Q: The target is a TonB family C-terminal domain-containing protein from Sphingomonas, possibly just one domain of it.

Target sequence: MGSLMLVALAGAAVTYSGPTPIGDPLTWISWADYPSAALNAAKEGRTEIEISVDPTGHAARCRTVTSSGVTILDQMACAAFARRGKWEPTLDMAGKPIFAIYRQRVSWRLGNGQREAAITPPDMEVEVAKLPVPAADAKVVVRQIQRSDGSQETCDVVKPSPSAALNRAAYTVGAQLTATEPIGDAAGQLVRGARWRTIEFVEKGATPPSK

Starting nanobody binder, numbered sequentially along its chain: QVQLVESGGGLVQPGGSLRLSCAASGSISSIFAMGWYRQAPGKQRELVAHITSGGSTNYADSVKGRFTISRDNAKNTVYLQMNSLKPEDTAVYYCNEMGRYRLGSGYIPVDIGDSWGQGTQVTVSS

In silico complex, binder last:
């Protein structure tokens, strides 16, 4: 019974948004974290968690934003990342450390070697008639700094696509997105902070990815 | 891949009118939204008006009340009726397809222009 039989790994480097992790997020959760009750019942699933990262780069709170359907798997994903996670402090435009939202998908799998790249849904999908770049390159990441009431203070493109037109469109879309989910500290008080949004451009009539 | 050709520009006196046409090589009935843009010498291209497939229209403040955008799906053409023209309306006018994104229960058009036609020159001169 080797480690190849149990894979409780997130594709953390490709399935997160938010502040830069210090170290490799794949080391923050392992097969040893697989809850015994879920392991014995052969339960699998994918959890998406959201962590409020404080200005010193530590987890202030964690919540499940998309359940795996198995509560103990969701709880363990939060516990592992909240306990072991460390991030580079997020700085505003003036260089001041602020809160930031980190989002991570965690895949709980019992299987040997089979690993699909986790498909992270975008925060916004923009339909176009024709992509000016291959679909794999048609993503833009923007960063919003939000006031404590959730209103937008700034929006900037932080990970551009190869297309200047798509980058301009992503800025426009990001600038019009208002925060419906304010950022909270450990006590749940609303705070100023940063949120990353992924804008994905898709051609009209494109087949959605399965599962 | 719909090709778009602008026409109908010309020289007109202040207070005059022109109608621009944006003729498509194929059906426009499934196009999310169409926009008219203009670019004056030394300035950035700006969105002037757009019309959605559902018929909703929007106008820049500088042209509101003077310009009217419309579409004719049977002719695969989008029009810009320009009335009460002013010297500051002098520009090359372009049309282009717009993208869209969902916000709540509705779709919002967004400018995604990455390639442009020749445009049609509008000159308003006293």
């Amino acid at each position: 019974m080797g480690s190849l039989m149990l894979v409780a790994l997130a594709g953390a480097a490709v399935t997160y948004s938010g502040p830069t992790p210090i170290g490799d997020p794949l080391t923050w959760i392992s097969w040893a974290d697989y809850p015994s009750a879920a392991l014995n019942a052969a339960k699998e699933g994918r959890t998406e968690i959201e962590i409020s990262v404080d200005p010193t780069g530590h987890a202030a709170r964690c919540r499940t934003v998309t359940s795996s359907g198995v509560t103990i798997l969701d709880q363990m994903a939060c516990a592992a990342f909240a306990r072991r996670g460390k991030w580079e402090p997020t700085l505003d435009m003036a260089g001041k450390p602020i809160f930031a939202i980190y989002r991570q998908r965690v895949s709980w799998r019992l299987g040997n070697g089979q690993r699909e790249a986790a498909i992270t849904p975008p925060d916004m999908e923009v339909e176009v008639a024709k992509l000016p770049v291959p679909a794999a390159d048609a993503k833009v990441v923007v960063r919003q700094i939000q006031r404590s009431d959730g209103s937008q203070e700034t929006c900037d493109v932080v990970k551009p696509s190869p297309s200047a037109a798509l980058n301009r469109a992503a800025y426009t879309v990001g600038a019009q997105l208002t925060a419906t989910e304010p950022i909270g500290d450990a006590a749940g008080q609303l705070v100023r902070g940063a949120r990353w949004r992924t804008i994905e451009f898709v051609e009209k009539g494109a087949t959605p990815p399965s599962k | 891949q719909v090709q778009l050709v602008e026409s109908g520009g010309g020289l007109v006196q202040p207070g005059g009118s022109l109608r621009l046409s944006c003729a498509a090589s194929g059906s426009i009935s499934s196009i999310f939204a169409m926009g008219w843009y203009r670019q004056a010498p030394g300035k950035q291209r700006e969105l002037v008006a757009h019309i959605t497939s559902g018929g909703s229209t929007n106008y820049a403040d500088s042209v509101k009340g003077r310009f009217t955008i419309s579409r004719d799906n049977a002719k695969n053409t989008v029009y810009l009726q320009m009335n009460s023209l002013k010297p500051e309306d002098t520009a090359v006018y372009y049309c282009n397809e717009m993208g869209r994104y969902r916000l709540g229960s509705g779709y919002i058009p967004v400018d995604i222009g990455d390639s442009w036609g020749q445009g049609t020159q509008v000159t308003v001169s006293s």

A: None of these binders has been made or tested, so every structure and binding effect is a prediction.

Q: Is Y107R, in the binder's CDR3 loop, predicted to strengthen its hold on the target?

A: No, predicted binding gets much weaker. Y107 only grazes the target's E127, and with arginine there is no reliable pose. An opposite charge near that glutamate might seem attractive, and the light original contact doesn't explain the loss.

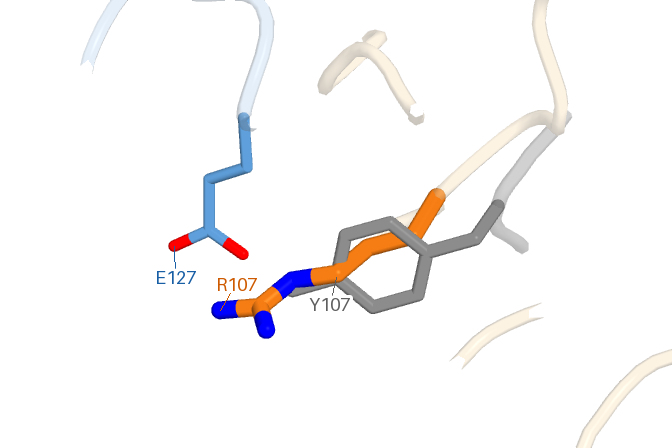
Y107R beside target E127, with the old side chain gray, the new one orange and target residues blue. Throughout, dashed lines are the polar contacts of just the one model drawn; the text counts only contacts that most of the models share.

Q: Does the variant with F32I, R100K and D111T bind more tightly than the parent in the model?

A: No, far less tightly, and its placement is uncertain. Binder R100, in CDR3, had packed against target E127, with a salt bridge and a backbone-to-backbone hydrogen bond. F32 in CDR1 and D111 in CDR3 had made only glancing contacts. Lysine keeps the charge but lacks arginine's broad tip, a possible cause that this combination cannot isolate.

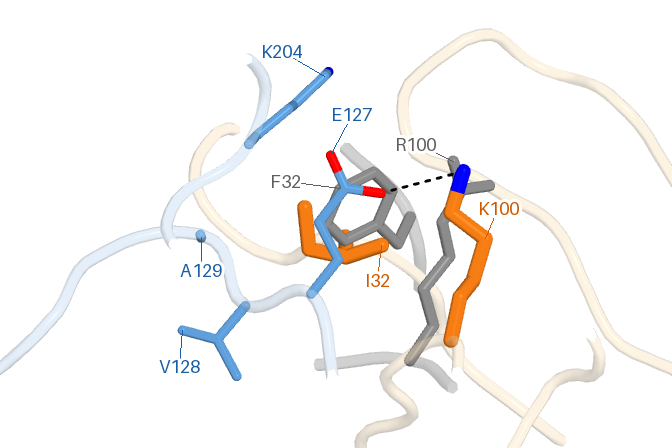
R100K and F32I with target E127, V128, A129 and K204.

Q: Is the I31F variant predicted to bind more strongly?

A: No, it appears comparable. This CDR1 isoleucine brushes target K204, and the phenylalanine finds no lasting contact, so there seems little to gain or lose. The parent stays.

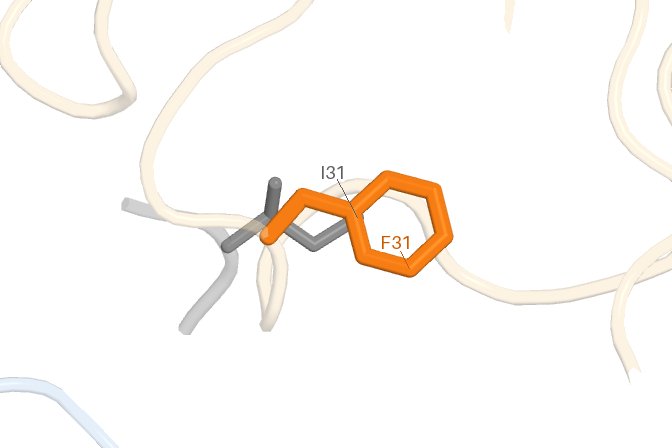
I31F, with no target residue near enough to draw.

Q: How would you classify the predicted effect of S30L, F32Y and Y107H on binding?

A: Greatly decreased. Binder S30, in CDR1, had a backbone hydrogen bond to target K204, while F32 and Y107 lay at the edge of E127. Leucine could in principle keep a backbone bond, but without a dependable pose the cause stays open.

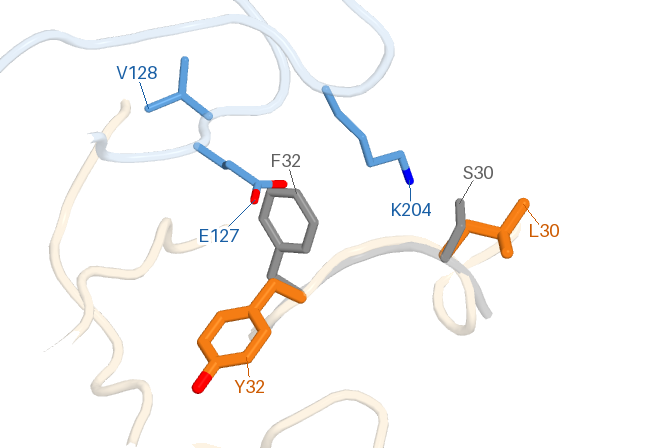
F32Y and S30L, laid onto the parent's pose, with target E127, V128 and K204.

Q: Does D114E strengthen the modelled hold?

A: No, binding stays roughly where it was. The longer CDR3 side chain packs against target P132 and A165, which aspartate only skimmed. Binder E97 and I112 also gain packing on target A129 and F201 respectively, but binder G113 loses its backbone hydrogen bond to target R168. These changes may cancel, and the edit is dropped.

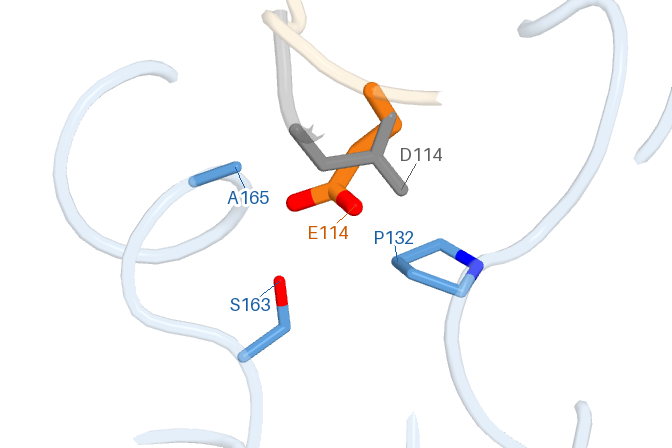
D114E with target P132, S163 and A165.

Q: With F32R and R102I, is tighter binding than the parent's expected?

A: No, much looser. Binder F32 had lightly touched target E127 and K204, and R102, in CDR3, target M124 and E125. Adding a charge at one site and removing one at the other leaves no trustworthy pose, which such faint contacts don't account for.

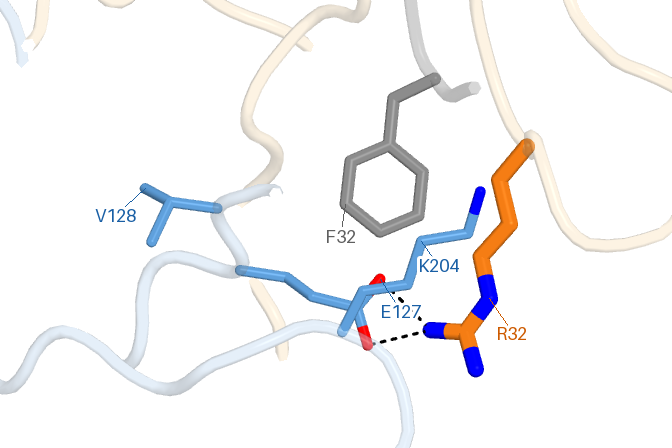
F32R with target E127, V128 and K204.

Q: Is the variant with F32N, V110I and I112F predicted to bind more strongly?

A: No, it appears to bind more weakly, with no clear pose. In CDR3, V110 had rested on A169, T172 and V173 of a target helix, and I112 on V128 of a target strand. Both replacements are hydrophobic but bulkier, so crowding is possible, though losing the F32 ring could also matter.

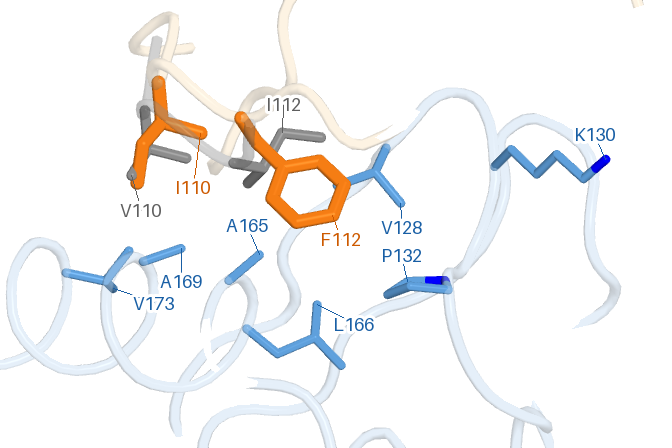
I112F and V110I with target V128, K130, P132, A165, L166, A169 and V173.

Q: Is predicted binding increased, decreased or unchanged by R100I?

A: Decreased, sharply, and the binder can no longer be placed with confidence. Isoleucine cannot form a salt bridge with target E127. Since this edit stands alone, it suggests that the arginine is an anchor.

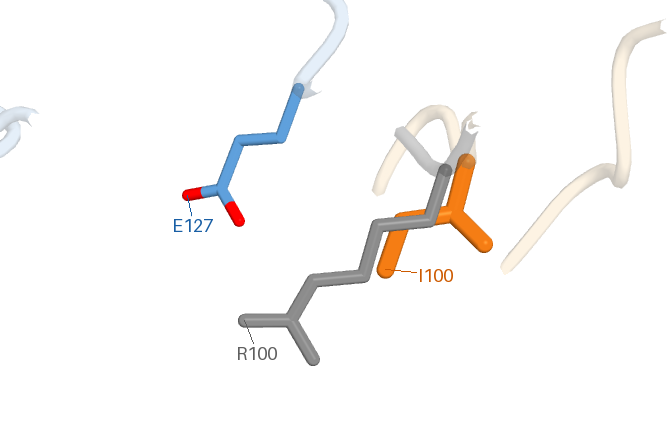
R100I beside target E127.

Q: Do D111E and G113S strengthen the predicted hold?

A: Yes, they strengthen it, and this variant becomes the parent. Both new CDR3 residues touch the target helix only lightly, and the backbone bond from position 113 to target R168 disappears. However, the binder's unchanged D114 now forms a salt bridge with R168, packs on A165 and hydrogen-bonds to its backbone. The gain may come from repositioning that aspartate, though neither edit can be credited alone.

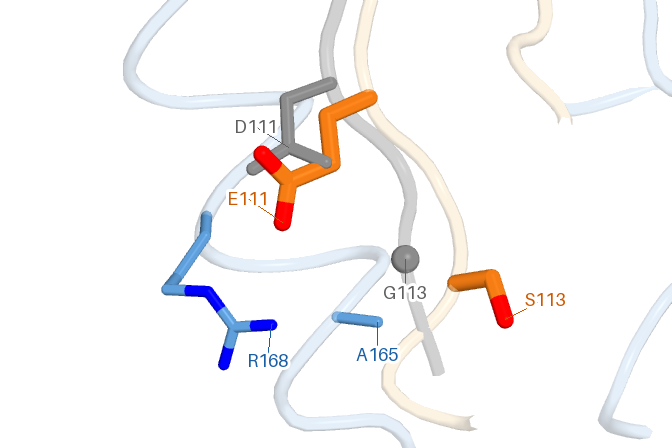
G113S and D111E with target A165 and R168.

Q: Is the I112V variant modelled to bind more tightly than this new parent?

A: Yes, more tightly, so the edit is carried forward. Valine packs against target V128 just as isoleucine does. Both suit a hydrophobic neighbor, and the contacts don't reveal why valine does better.

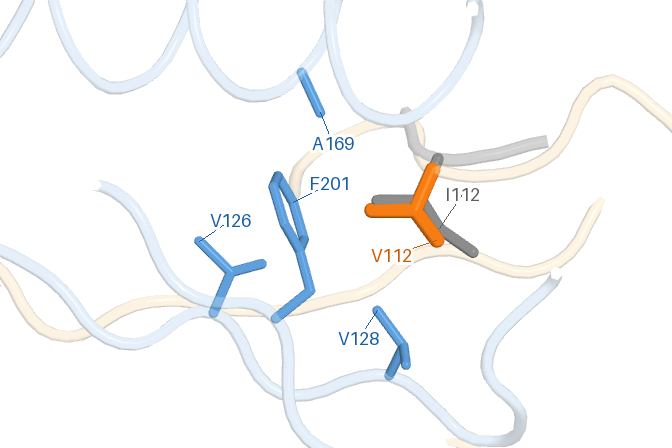
I112V with target V126, V128, A169 and F201.

Q: Is the R100L variant predicted to bind more strongly?

A: No, it appears to bind far more weakly and has no settled pose. Leucine, like isoleucine, offers nothing to pair with the charge of target E127, so the arginine seems to matter in the improved parent too.

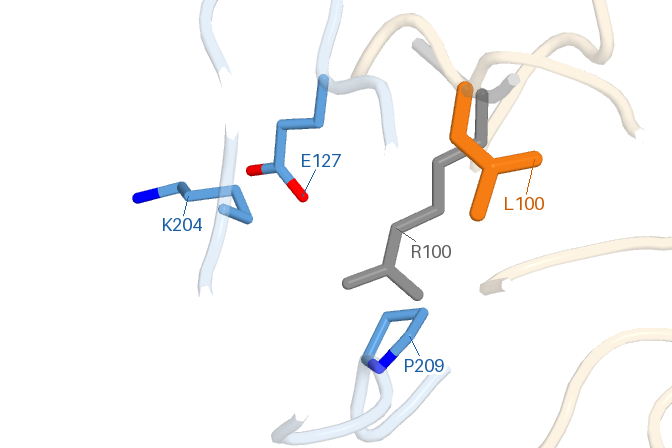
R100L with target E127, K204 and P209.

Q: How does predicted binding change with R100L, Y101N and V112I together?

A: It decreases greatly, and the pose is unreliable. Binder Y101, in CDR3, had covered the target's hydrophobic M124, V126 and V173, a poor setting for small, polar asparagine. V112I undoes an earlier gain. But R100L is very damaging by itself, so the cost of the others is unknown.

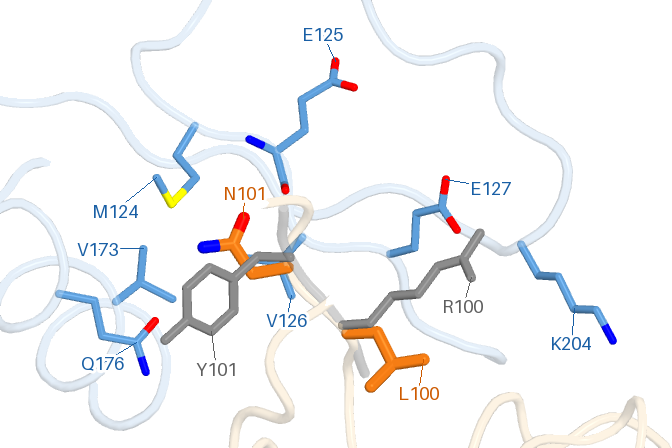
Y101N and R100L with target M124, E125, V126, E127, V173, Q176 and K204.

Q: Does R100F strengthen the computed hold?

A: No, binding gets much weaker. Phenylalanine keeps the backbone hydrogen bond and the packing with target E127, but the salt bridge is gone. The pose shifts, and binder Y107 gains packing on target P209. Packing apparently cannot replace the charge pair.

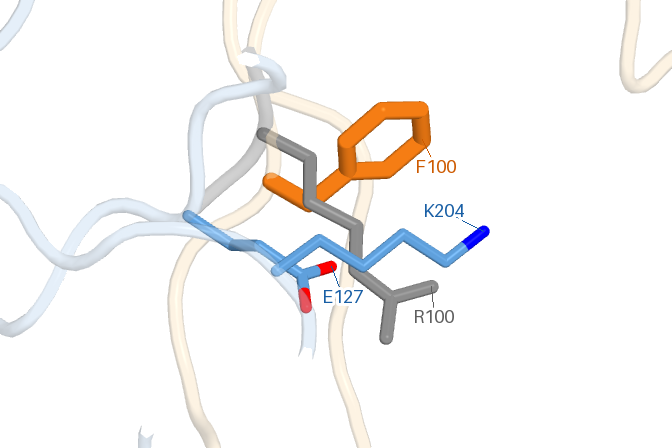
R100F with target E127 and K204.

Q: Should R100K, Y107F and E111K give tighter modelled binding than the parent's?

A: No, binding is far looser, in a different pose. Binder K100 keeps only the backbone bond to target E127, and F107 now packs on that residue. K111, its charge reversed, leaves target A165, R168 and A169 for T172 and Q176, bonding to Q176 through its own backbone. Blame can't be divided, but a positive charge at position 100 evidently doesn't guarantee the salt bridge.

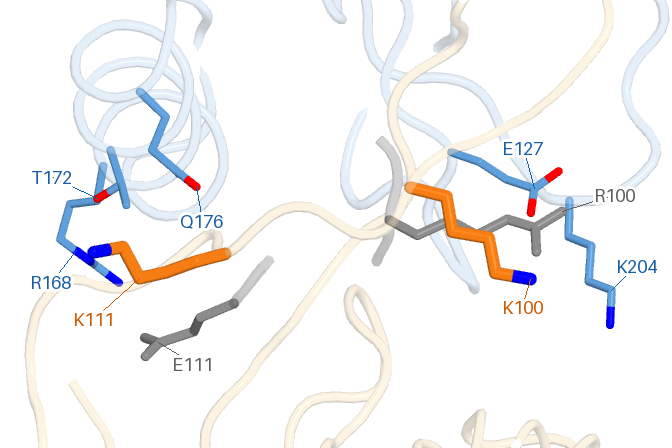
R100K and E111K with target E127, R168, T172, Q176 and K204.

Q: Is the variant with S30E, V112I and D114S predicted to bind more strongly?

A: No, far more weakly, with no convincing pose. Serine cannot reproduce the salt bridge from binder D114 to target R168, a plausible cause. Yet V112I also reverses a helpful edit, and S30E adds a charge where the parent just brushes target K204.

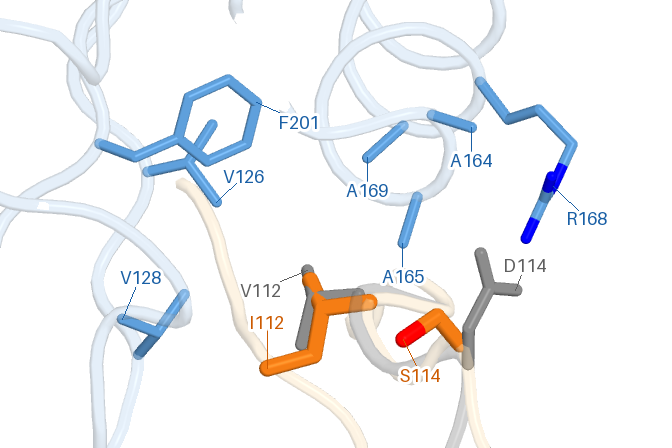
V112I and D114S with target V126, V128, A164, A165, R168, A169 and F201.

Q: How would you classify the predicted effect of R100N?

A: A large decrease. Short, neutral asparagine retains the backbone bond to target E127 but loses both the packing and the salt bridge. Binder F32 gains packing on target A129, apparently too little to compensate.

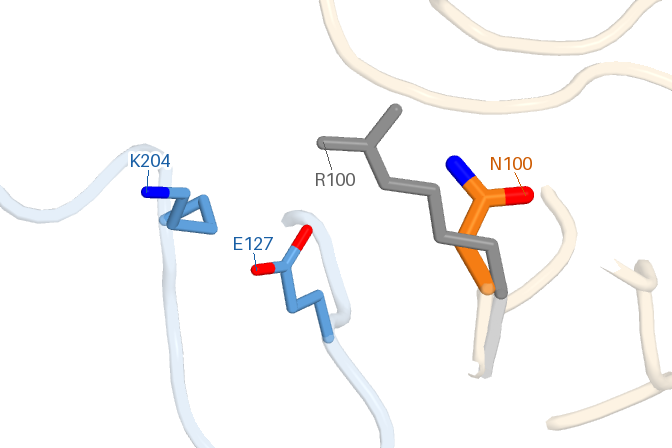
R100N with target E127 and K204.

Q: Do I31F, Y107F and V112Y strengthen the predicted hold?

A: Yes, they strengthen it, and all are carried forward. Binder Y112 keeps the packing on target V128, extends it to L166, and hydrogen-bonds to the backbone of A129 and K130. A hydrophobic ring with a hydroxyl suits this mix of nonpolar side chains and open backbone. F31 packs on target A129, which I31 only grazed, while F107 has no persistent contact. Y112 looks the likeliest contributor, but isn't isolated.

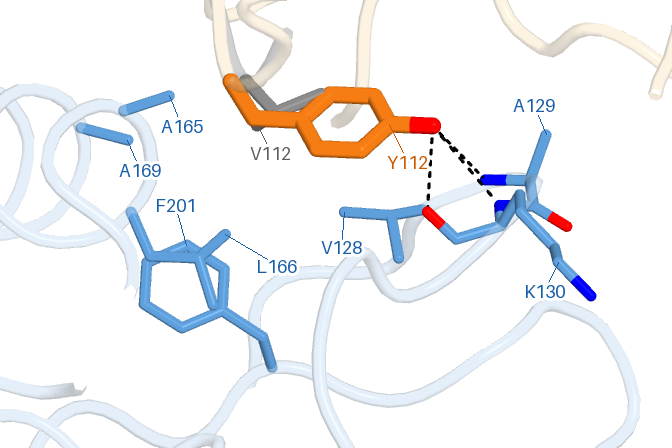
V112Y with target V128, A129, K130, A165, L166, A169 and F201.

Q: With S29D, R100G and Y101M, is tighter binding than the parent's predicted?

A: No, much looser. Binder G100 keeps only the backbone bond to target E127. M101 still covers target M124, V126 and V173 but misses Q176, and D29 in CDR1 loses serine's faint touch on K204. Binder V110 trades target T172 for V126 and V173. Given the single edits at position 100, losing arginine is the probable main cause.

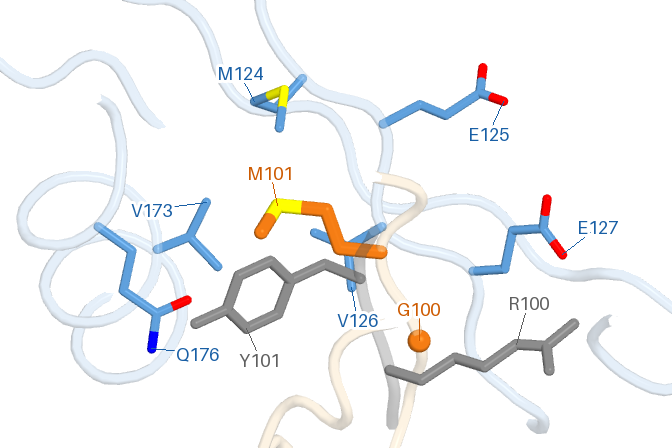
Y101M and R100G with target M124, E125, V126, E127, V173 and Q176.

Q: Which design is best overall?

A: The one carrying I31F, Y107F, D111E, I112Y and G113S relative to the start. It is predicted to bind far better than the starting nanobody, with a confidently modelled interface.

Final sequence: QVQLVESGGGLVQPGGSLRLSCAASGSISSFFAMGWYRQAPGKQRELVAHITSGGSTNYADSVKGRFTISRDNAKNTVYLQMNSLKPEDTAVYYCNEMGRYRLGSGFIPVEYSDSWGQGTQVTVSS

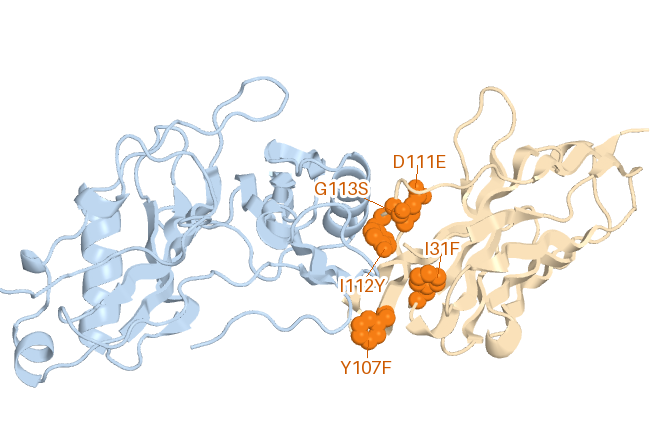
The final complex, target pale blue and binder pale orange, with side chains that differ from the start as orange spheres.

Q: What does this target want from a binder?

A: The predictions favor a CDR3 that spans the target's M124–V128 strand and the neighboring helix. Arginine at binder position 100 is the clearest preference, meeting target E127 through both backbone and charge. Y101 and V110 supply hydrophobic cover, the first over target M124, V126 and V173, the second over A169 and T172, though neither is varied alone.

Binder position 112 favors packing on target V128, and the best design uses tyrosine, which also reaches L166 and the loop backbone. An acidic residue at 114 can pair with target R168, as aspartate does alongside E111 and S113. In CDR1, the S30 backbone bonds to target K204, and F31 rests on A129.

Above all, the predictions argue against replacing R100, whether with a hydrophobic or a neutral polar side chain, and the combinations containing lysine fare no better. They also disfavor arginine at 107. Every variant that changes F32 loses ground, though always with other edits, so even lightly touching positions deserve caution.